Q: What is the target, and where does the binder sit?

A: It is a DUF6508 domain-containing protein from Acetoanaerobium. The binder, a nanobody, sits against a mostly helical site that mixes charged and hydrophobic side chains. Every structure and binding outcome here is computed, not measured.

Q: The target sequence is: MNNKDKKQLLINLHVPNTEYKHEVFYKALQEMDDLIGDYSKYFIDMDVDKALELTATANYELCCALLTLTLREDYWSEGSFEERYKAGQIMDIVNRMIELLE

The starting nanobody is: DVQLQASGGGSVQAGGSLRLSCVASQNISSFVFMGWYRQVPGSQRERVALIYRSGNTYAGSVEGRFTISRDNAKNSIYLQMNNLKPEDSAVYYCRADTLDSYWGQGTQVTVSS

Predicted complex (target, then binder):
Amino acid sequence: MNNKDKKQLLINLHVPNTEYKHEVFYKALQEMDDLIGDYSKYFIDMDVDKALELTATANYELCCALLTLTLREDYWSEGSFEERYKAGQIMDIVNRMIELLE
Amino acid sequence: DVQLQASGGGSVQAGGSLRLSCVASQNISSFVFMGWYRQVPGSQRERVALIYRSGNTYAGSVEGRFTISRDNAKNSIYLQMNNLKPEDSAVYYCRADTLDSYWGQGTQVTVSS
Repeated sequence: MNNKDKKQLLINLHVPNTEYKHEVFYKALQEMDDLIGDYSKYFIDMDVDKALELTATANYELCCALLTLTLREDYWSEGSFEERYKAGQIMDIVNRMIELLE
Repeated sequence: DVQLQASGGGSVQAGGSLRLSCVASQNISSFVFMGWYRQVPGSQRERVALIYRSGNTYAGSVEGRFTISRDNAKNSIYLQMNNLKPEDSAVYYCRADTLDSYWGQGTQVTVSS
């Protein structure tokens, strides 16, 4: 998938807070082939809150790892993705990815 | 094609203020985001402030001192820069994104101590 197609998919994730859908983010990242299966290698000795502090200065690959991490976090902490979305943390990552796709 | 015209740069003493303007050749409500970057010779350009439909973001070094705003009727964004410091001296570039990224020519800001 080229960068314009990726950028369009990321832009399409800008839905109102009342229309949050965890599965839409997972499917988008999967379609872009940006799901980072070994994401844990980026966050040695960091919890999720610490990792998310990296968002503002992250490169594209690290953003993909951050988004994958938050999607996977929901497996061991049910509801965490929705809480991070409501806090704006998910869309901060998405917006950084859009910025990096020139 | 989108064209961006940046203006408002100049020289000012530390503690002073400047207001940058960027006028777009098309309706700015159609952009995903617009914003300002800056570059000092020998360094990579850095994000200063971006304005999305959903909100604004700022570099930590300018937060509380700079304010980005937009005026859809004038197809313009602005950067109000207060309490300027010598480290704010740079060429400031306007950026606007659709699926493509567009850049204006820079405007020089020089802050003397």

Numbering each chain sequentially, with edits always in the binder, does F33->L hurt binding? F33, in CDR1, rests against target I98 and E99.

A: No, it is predicted to help, and this design becomes the reference, the best so far, on which edits are made and judged. L33 keeps both contacts, and binder S54 gains a hydrogen bond to target N95. The smaller side chain may let the surfaces settle together.

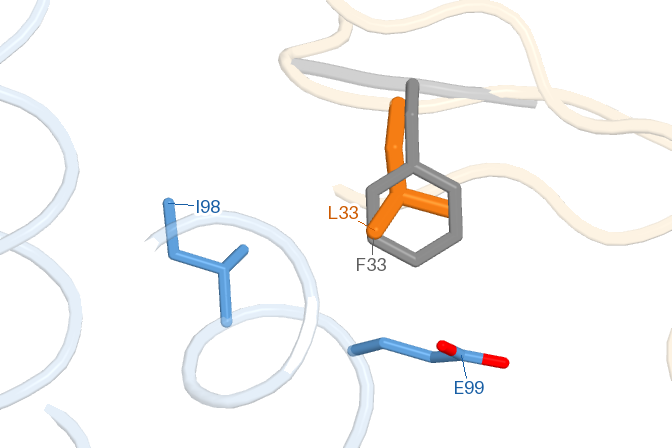
F33->L beside target I98 and E99, with the old side chain gray, the new one orange and target residues blue. Dashes in these pictures mark polar contacts in a single prediction; some don't hold up in repeat predictions, and the text doesn't count them.

Q: Will R53->S + T98->G let the binder engage more strongly? R53 in CDR2 grazes target H14, and T98 in CDR3 grazes target K7.

A: No, less strongly, by prediction. Both light contacts persist, and G98 also brushes target I11. Binder V32, L33 and Y37 gain packing, but L33 and L50 leave target E99, and binder S54 loses its hydrogen bond. Those losses may outweigh the gains.

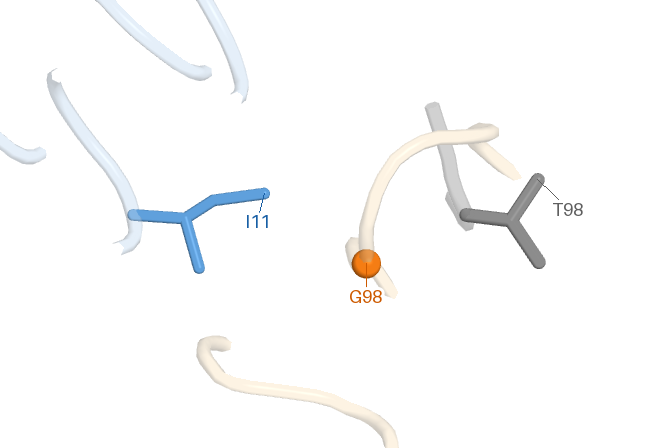
T98->G beside target I11.

Q: How's binding affected by R53->S alone, at the edge of target H14?

A: It isn't, really, in the prediction, so the reference stays. Serine grazes the same histidine, suggesting that the arginine adds little and that the previous loss involves T98->G.

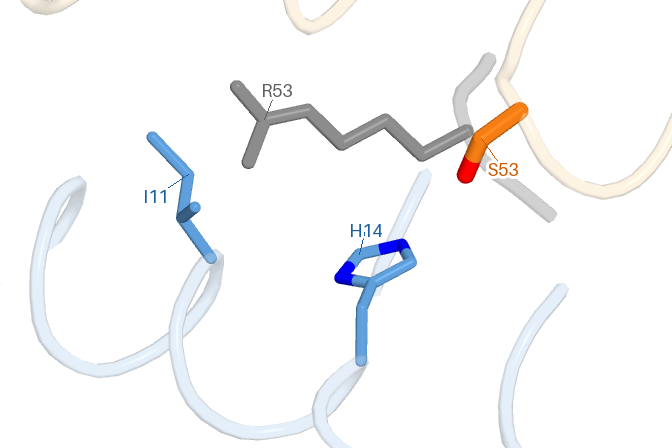
R53->S near target I11 and H14.

Q: Is R95->Q + D97->I + S101->H in CDR3 expected to increase affinity? R95 hydrogen-bonds to the backbone of target E99, D97 forms a salt bridge with target K7, and R95 and S101 lie against target E102.

A: No; a large decrease is expected, with no reliable pose. Removing several polar partners together may unseat the loop.

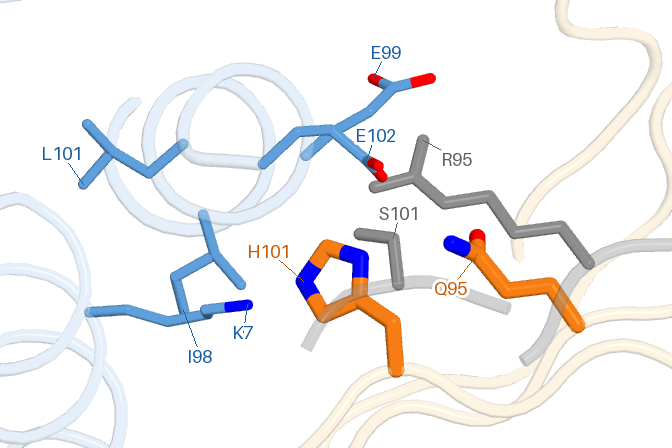
S101->H + R95->Q among target K7, E99 and E102.

Q: Does D97->M, replacing the acid paired with target K7, hurt binding?

A: Yes, it badly hurts predicted binding, and the binder's placement becomes uncertain. In this reference, the salt bridge may help hold CDR3 in position.

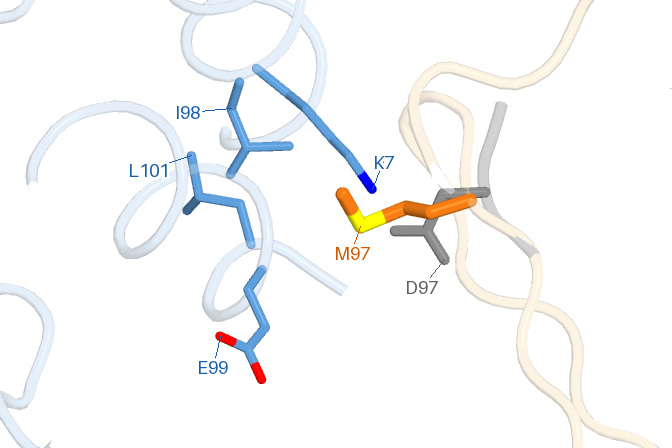
D97->M laid onto the reference pose, near target K7, I98 and E99.

Q: Will S29->D + R53->S + T98->G strengthen engagement? S29 in CDR1 has no lasting contact, while the others skim target H14 and K7.

A: No, modelled binding is far weaker. D29 finds no steady partner, and the contacts change just as with R53->S + T98->G, so they don't explain the deeper loss.

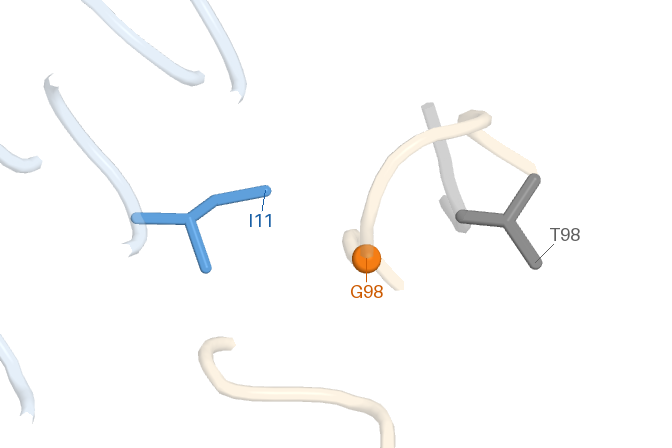
T98->G next to target I11.

Q: How's binding affected by D97->M + T98->G? D97 pairs with target K7, which T98 only brushes.

A: Very negatively, the prediction says. The binder shifts, putting M97 against target N95 and I98, and G98 lightly against target I11 and I98. Binder L33 and L50 leave target E99. The new packing apparently cannot replace what is lost.

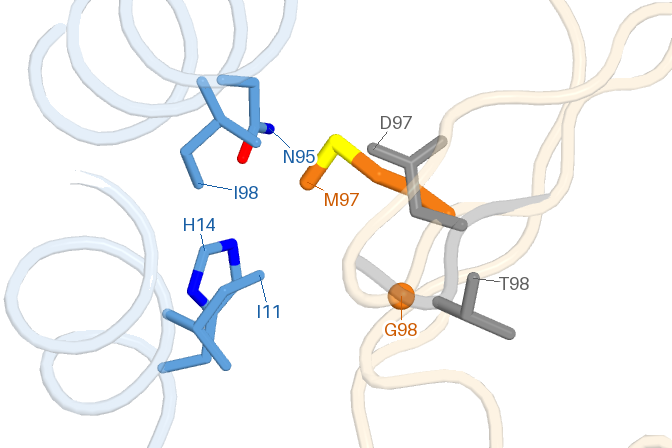
D97->M + T98->G near target I11, N95 and I98, with the old binder laid onto the new pose.

Q: Is S29->D + D97->M expected to increase affinity? Of the old residues, only D97 has a steady partner, target K7.

A: No; a decrease is expected. In a shifted pose, M97 meets target I11, N95 and I98. Binder R47 gains a salt bridge to target D92, while binder Y37 loses its hydrogen bond to target E99. The new bridge may soften the loss, but D29 makes no lasting contact and its role is unclear.

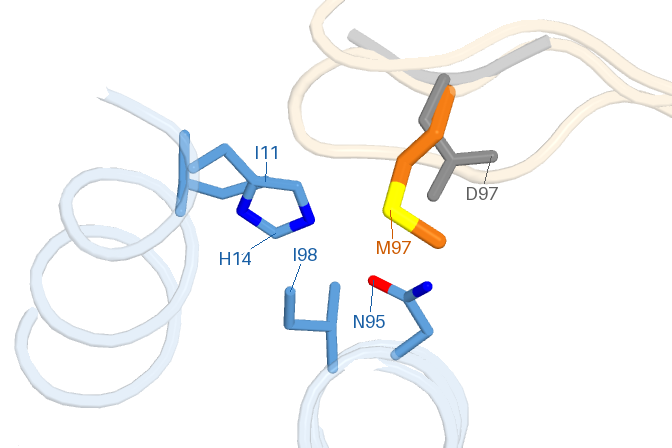
D97->M near target I11, N95 and I98, with the old binder laid onto the new pose.

Q: Does Y52->D + D97->R + T98->G hurt binding? Y52 in CDR2 lies against target N95 and bonds to its backbone, and the other two meet target K7.

A: Yes, predicted binding suffers greatly, and no dependable pose emerges. Plausibly, losing the ring costs packing, while arginine repels target K7.

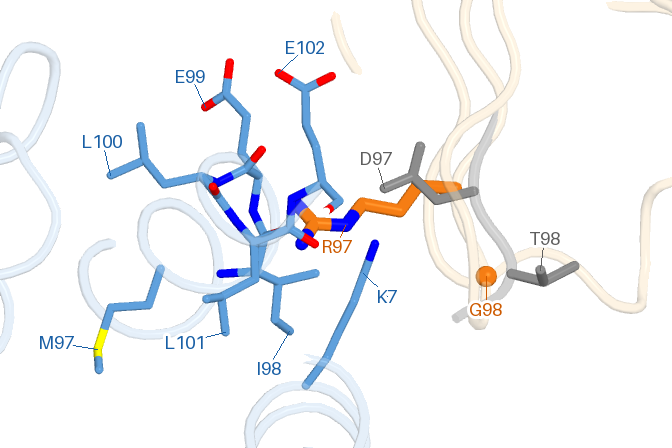
D97->R + T98->G laid onto the reference pose, near target K7, I98 and E102.

Q: Will S29->D + R53->S + S54->G let the binder engage more strongly? S29 has no steady contact, R53 grazes target H14, and S54 in CDR2 hydrogen-bonds to target N95.

A: Yes, more strongly in the prediction, and all three edits join L33 in the reference. G54 gives up the hydrogen bond, D29 stays free and S53 still grazes. Binder V32, L33 and Y37 gain packing on target H14, N95 and E99 respectively, while binder L33 and L50 leave that glutamate. Glycine may relax CDR2, but no design isolates it, and the same repacking appears in designs that fare worse.

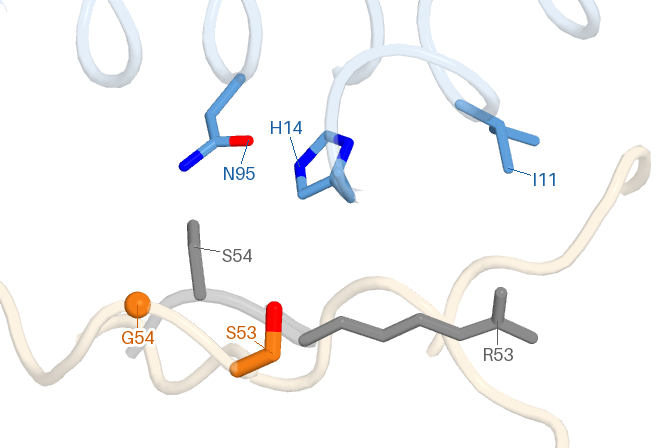
S54->G + R53->S near target I11, H14 and N95.

Q: How's binding affected by L33->F + T98->S + S101->G? L33 now sits on target N95 and I98, T98 skims target K7 and I11, and S101 bonds to target K7 and touches target E102.

A: Very negatively, by prediction, leaving no trustworthy pose. The bulkier ring may fit poorly, and glycine cannot supply serine's side-chain hydrogen bond.

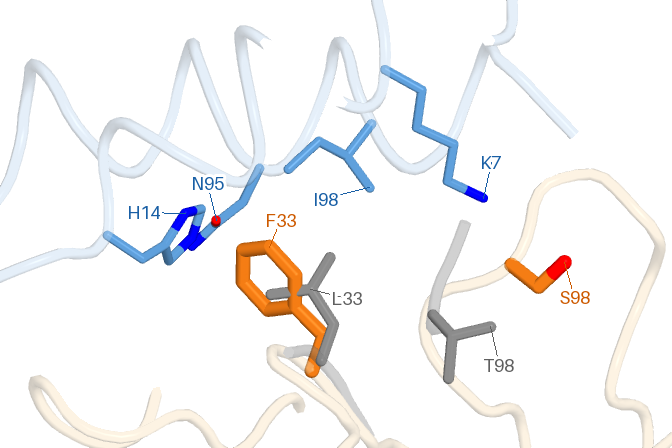
L33->F + T98->S laid onto the reference pose, near target K7, N95 and I98.

Q: Is D97->I + S101->G expected to increase affinity? Both old residues bond to target K7, and they touch target I98 and E102 respectively.

A: No; a large decrease is expected. I97 only brushes target I11 and I98, and G101 has no steady partner. The binder shifts, drawing its V32 off target I11 and its L33 off target N95 and I98. Losing both links to the lysine may let it slide.

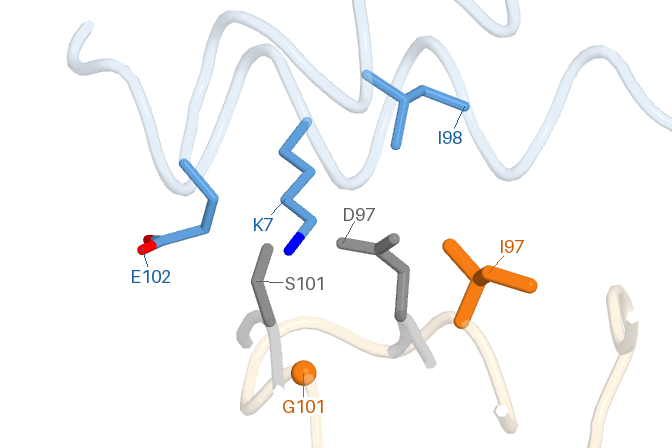
D97->I + S101->G near target K7, I98 and E102.

Q: Does L33->N + L50->E + R95->H hurt binding? L33 covers target N95 and I98, L50 in CDR2 skims target N95 and E99, and R95 holds target E99 and E102.

A: Yes, it is predicted to hurt severely, with no clear placement. Likely costs are lost hydrophobic packing, an acid facing target E99, and less positive charge beside the target's glutamates.

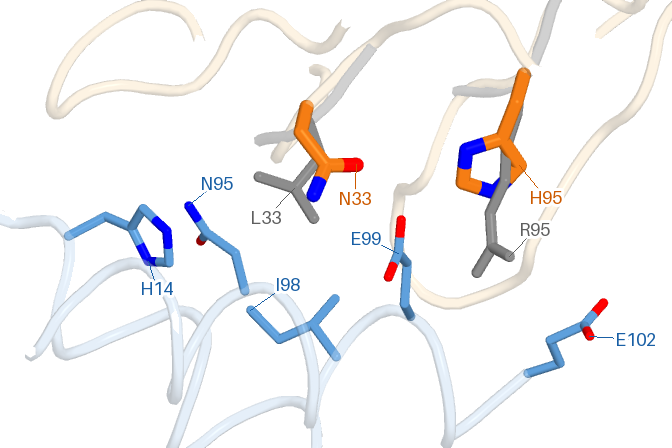
R95->H + L33->N laid onto the reference pose, near target I98, E99 and E102.

Q: Will T98->G alone strengthen engagement? The threonine lightly touches target K7 and I11.

A: No, modelled binding is about as strong, and the reference keeps T98. G98 makes a backbone hydrogen bond to target K7, but binder L99 stops packing against that lysine, perhaps an even trade.

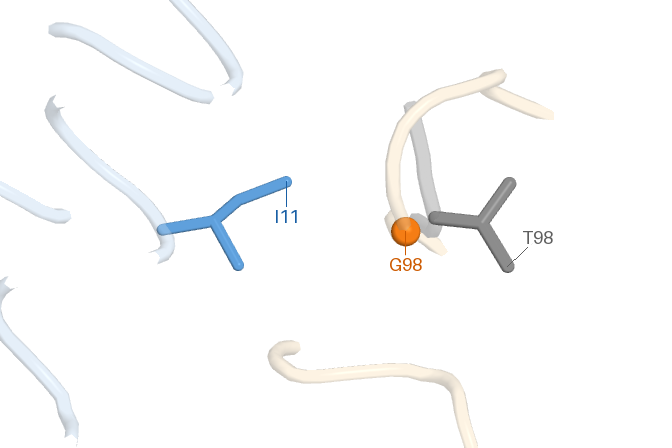
T98->G near target I11.

Q: How's binding affected by L50->R? The leucine just reaches target N95 and E99.

A: Negatively, by a wide predicted margin. R50 packs against target N95 and forms a salt bridge with target E99, but sits near the positive target R96. Binder R95 loses its hold on target E99, and binder L99 its backbone bond to target K7. The new arginine seems to displace more useful contacts.

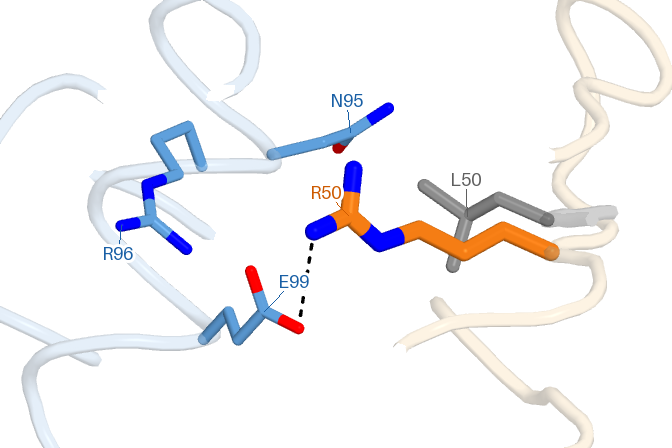
L50->R among target N95, R96 and E99.

Q: Is R95->Q + D97->Y + S101->T expected to increase affinity? Together the old residues hold target K7, E99 and E102.

A: No; a steep decrease is expected, without a credible pose. Removing both charges and adding bulk probably disrupts this polar network.

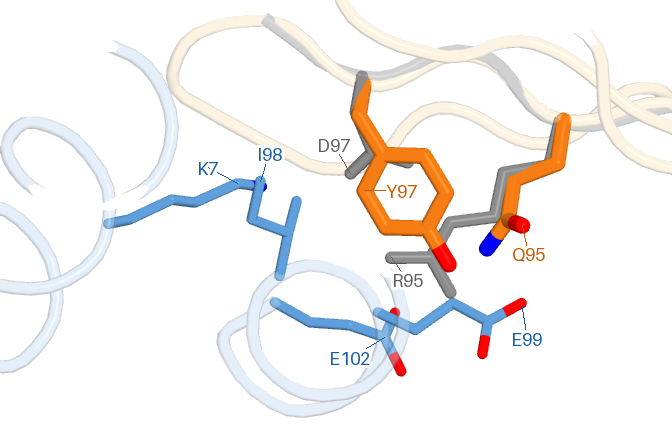
D97->Y + R95->Q laid onto the reference pose, near target K7, E99 and E102.

Q: Does V32->I + Y52->D hurt binding? V32 in CDR1 rests on target I11 and H14, and Y52 now lies on target H14 and M91.

A: Yes, computed binding falls sharply, and the pose is unresolved. A short acid likely cannot replace the ring's packing, though the larger isoleucine could contribute too.

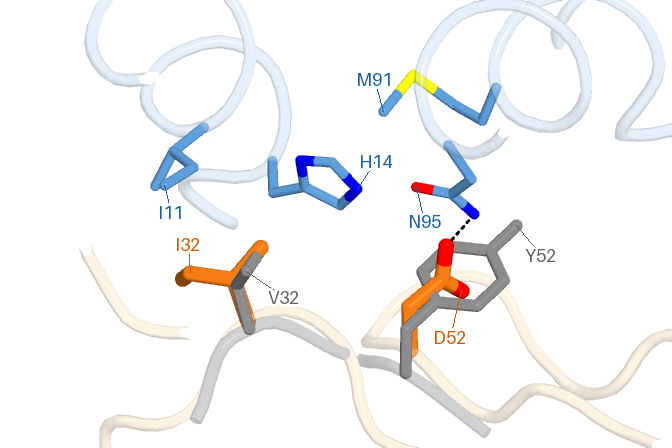
Y52->D + V32->I near target I11, H14 and M91.

Q: Will D97->M + T98->G let this reference engage more strongly? D97 pairs with target K7 and touches target I98, while T98 skims target K7 and I11.

A: Yes, more strongly by prediction, and this becomes the reference. M97 lies against target E99, and the G98 backbone bonds to target K7. Binder R95 loses its packing on target E99 but also escapes the like charge of target K7. Since T98->G alone changes little here, the gain appears to need methionine, perhaps with glycine taking over the lysine. The same pair does far worse without S29->D + R53->S + S54->G, so its value depends on that background.

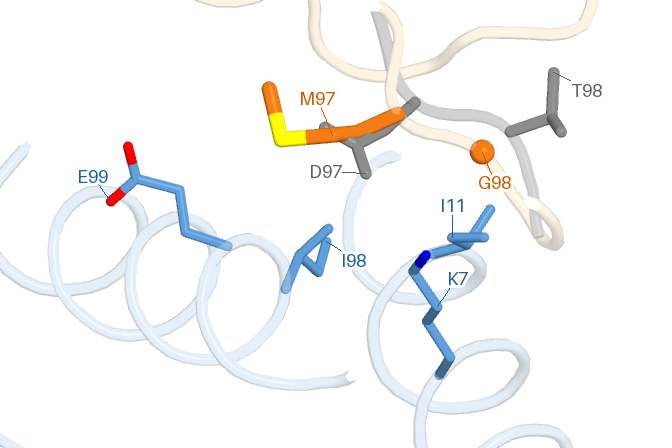
D97->M + T98->G among target K7, I11, I98 and E99.

Q: Which design is best overall?

A: The one carrying S29->D + F33->L + R53->S + S54->G + D97->M + T98->G. It is predicted to bind far better than the start, with a confidently modelled interface.

Its sequence is: DVQLQASGGGSVQAGGSLRLSCVASQNIDSFVLMGWYRQVPGSQRERVALIYSGGNTYAGSVEGRFTISRDNAKNSIYLQMNNLKPEDSAVYYCRAMGLDSYWGQGTQVTVSS

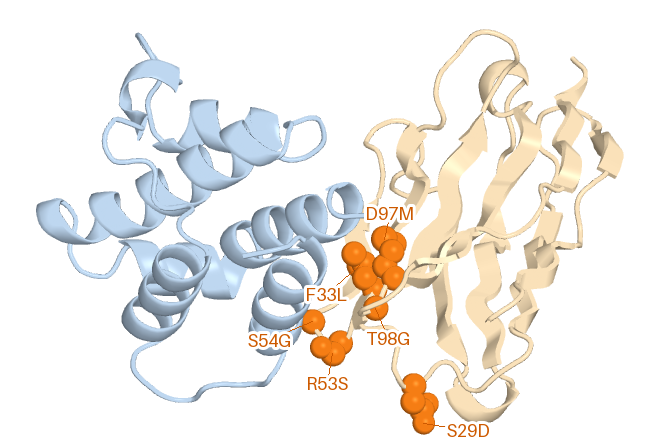
The final complex, with the target pale blue, the binder pale orange and the edited side chains as orange spheres.

Q: What does this target want from a binder?

A: The predictions favor compact hydrophobic side chains at binder 32 and 33 and an aromatic ring at 52, covering target I11, H14, M91, N95 and I98. Around them go polar partners: binder Y37, R47 and R95 for target E99, binder R95 also for target E102, and binder D100 for target K4. Of these, Y37, R47 and D100 are never edited, so their importance is inferred from contacts alone.

Target K7 is best served by binder S101 with either D97 or, in the right background, the G98 backbone beside M97. The predictions disfavor arginine at binder 50, along with designs that put an acid at 52, replace R95, or remove D97 without that supporting background.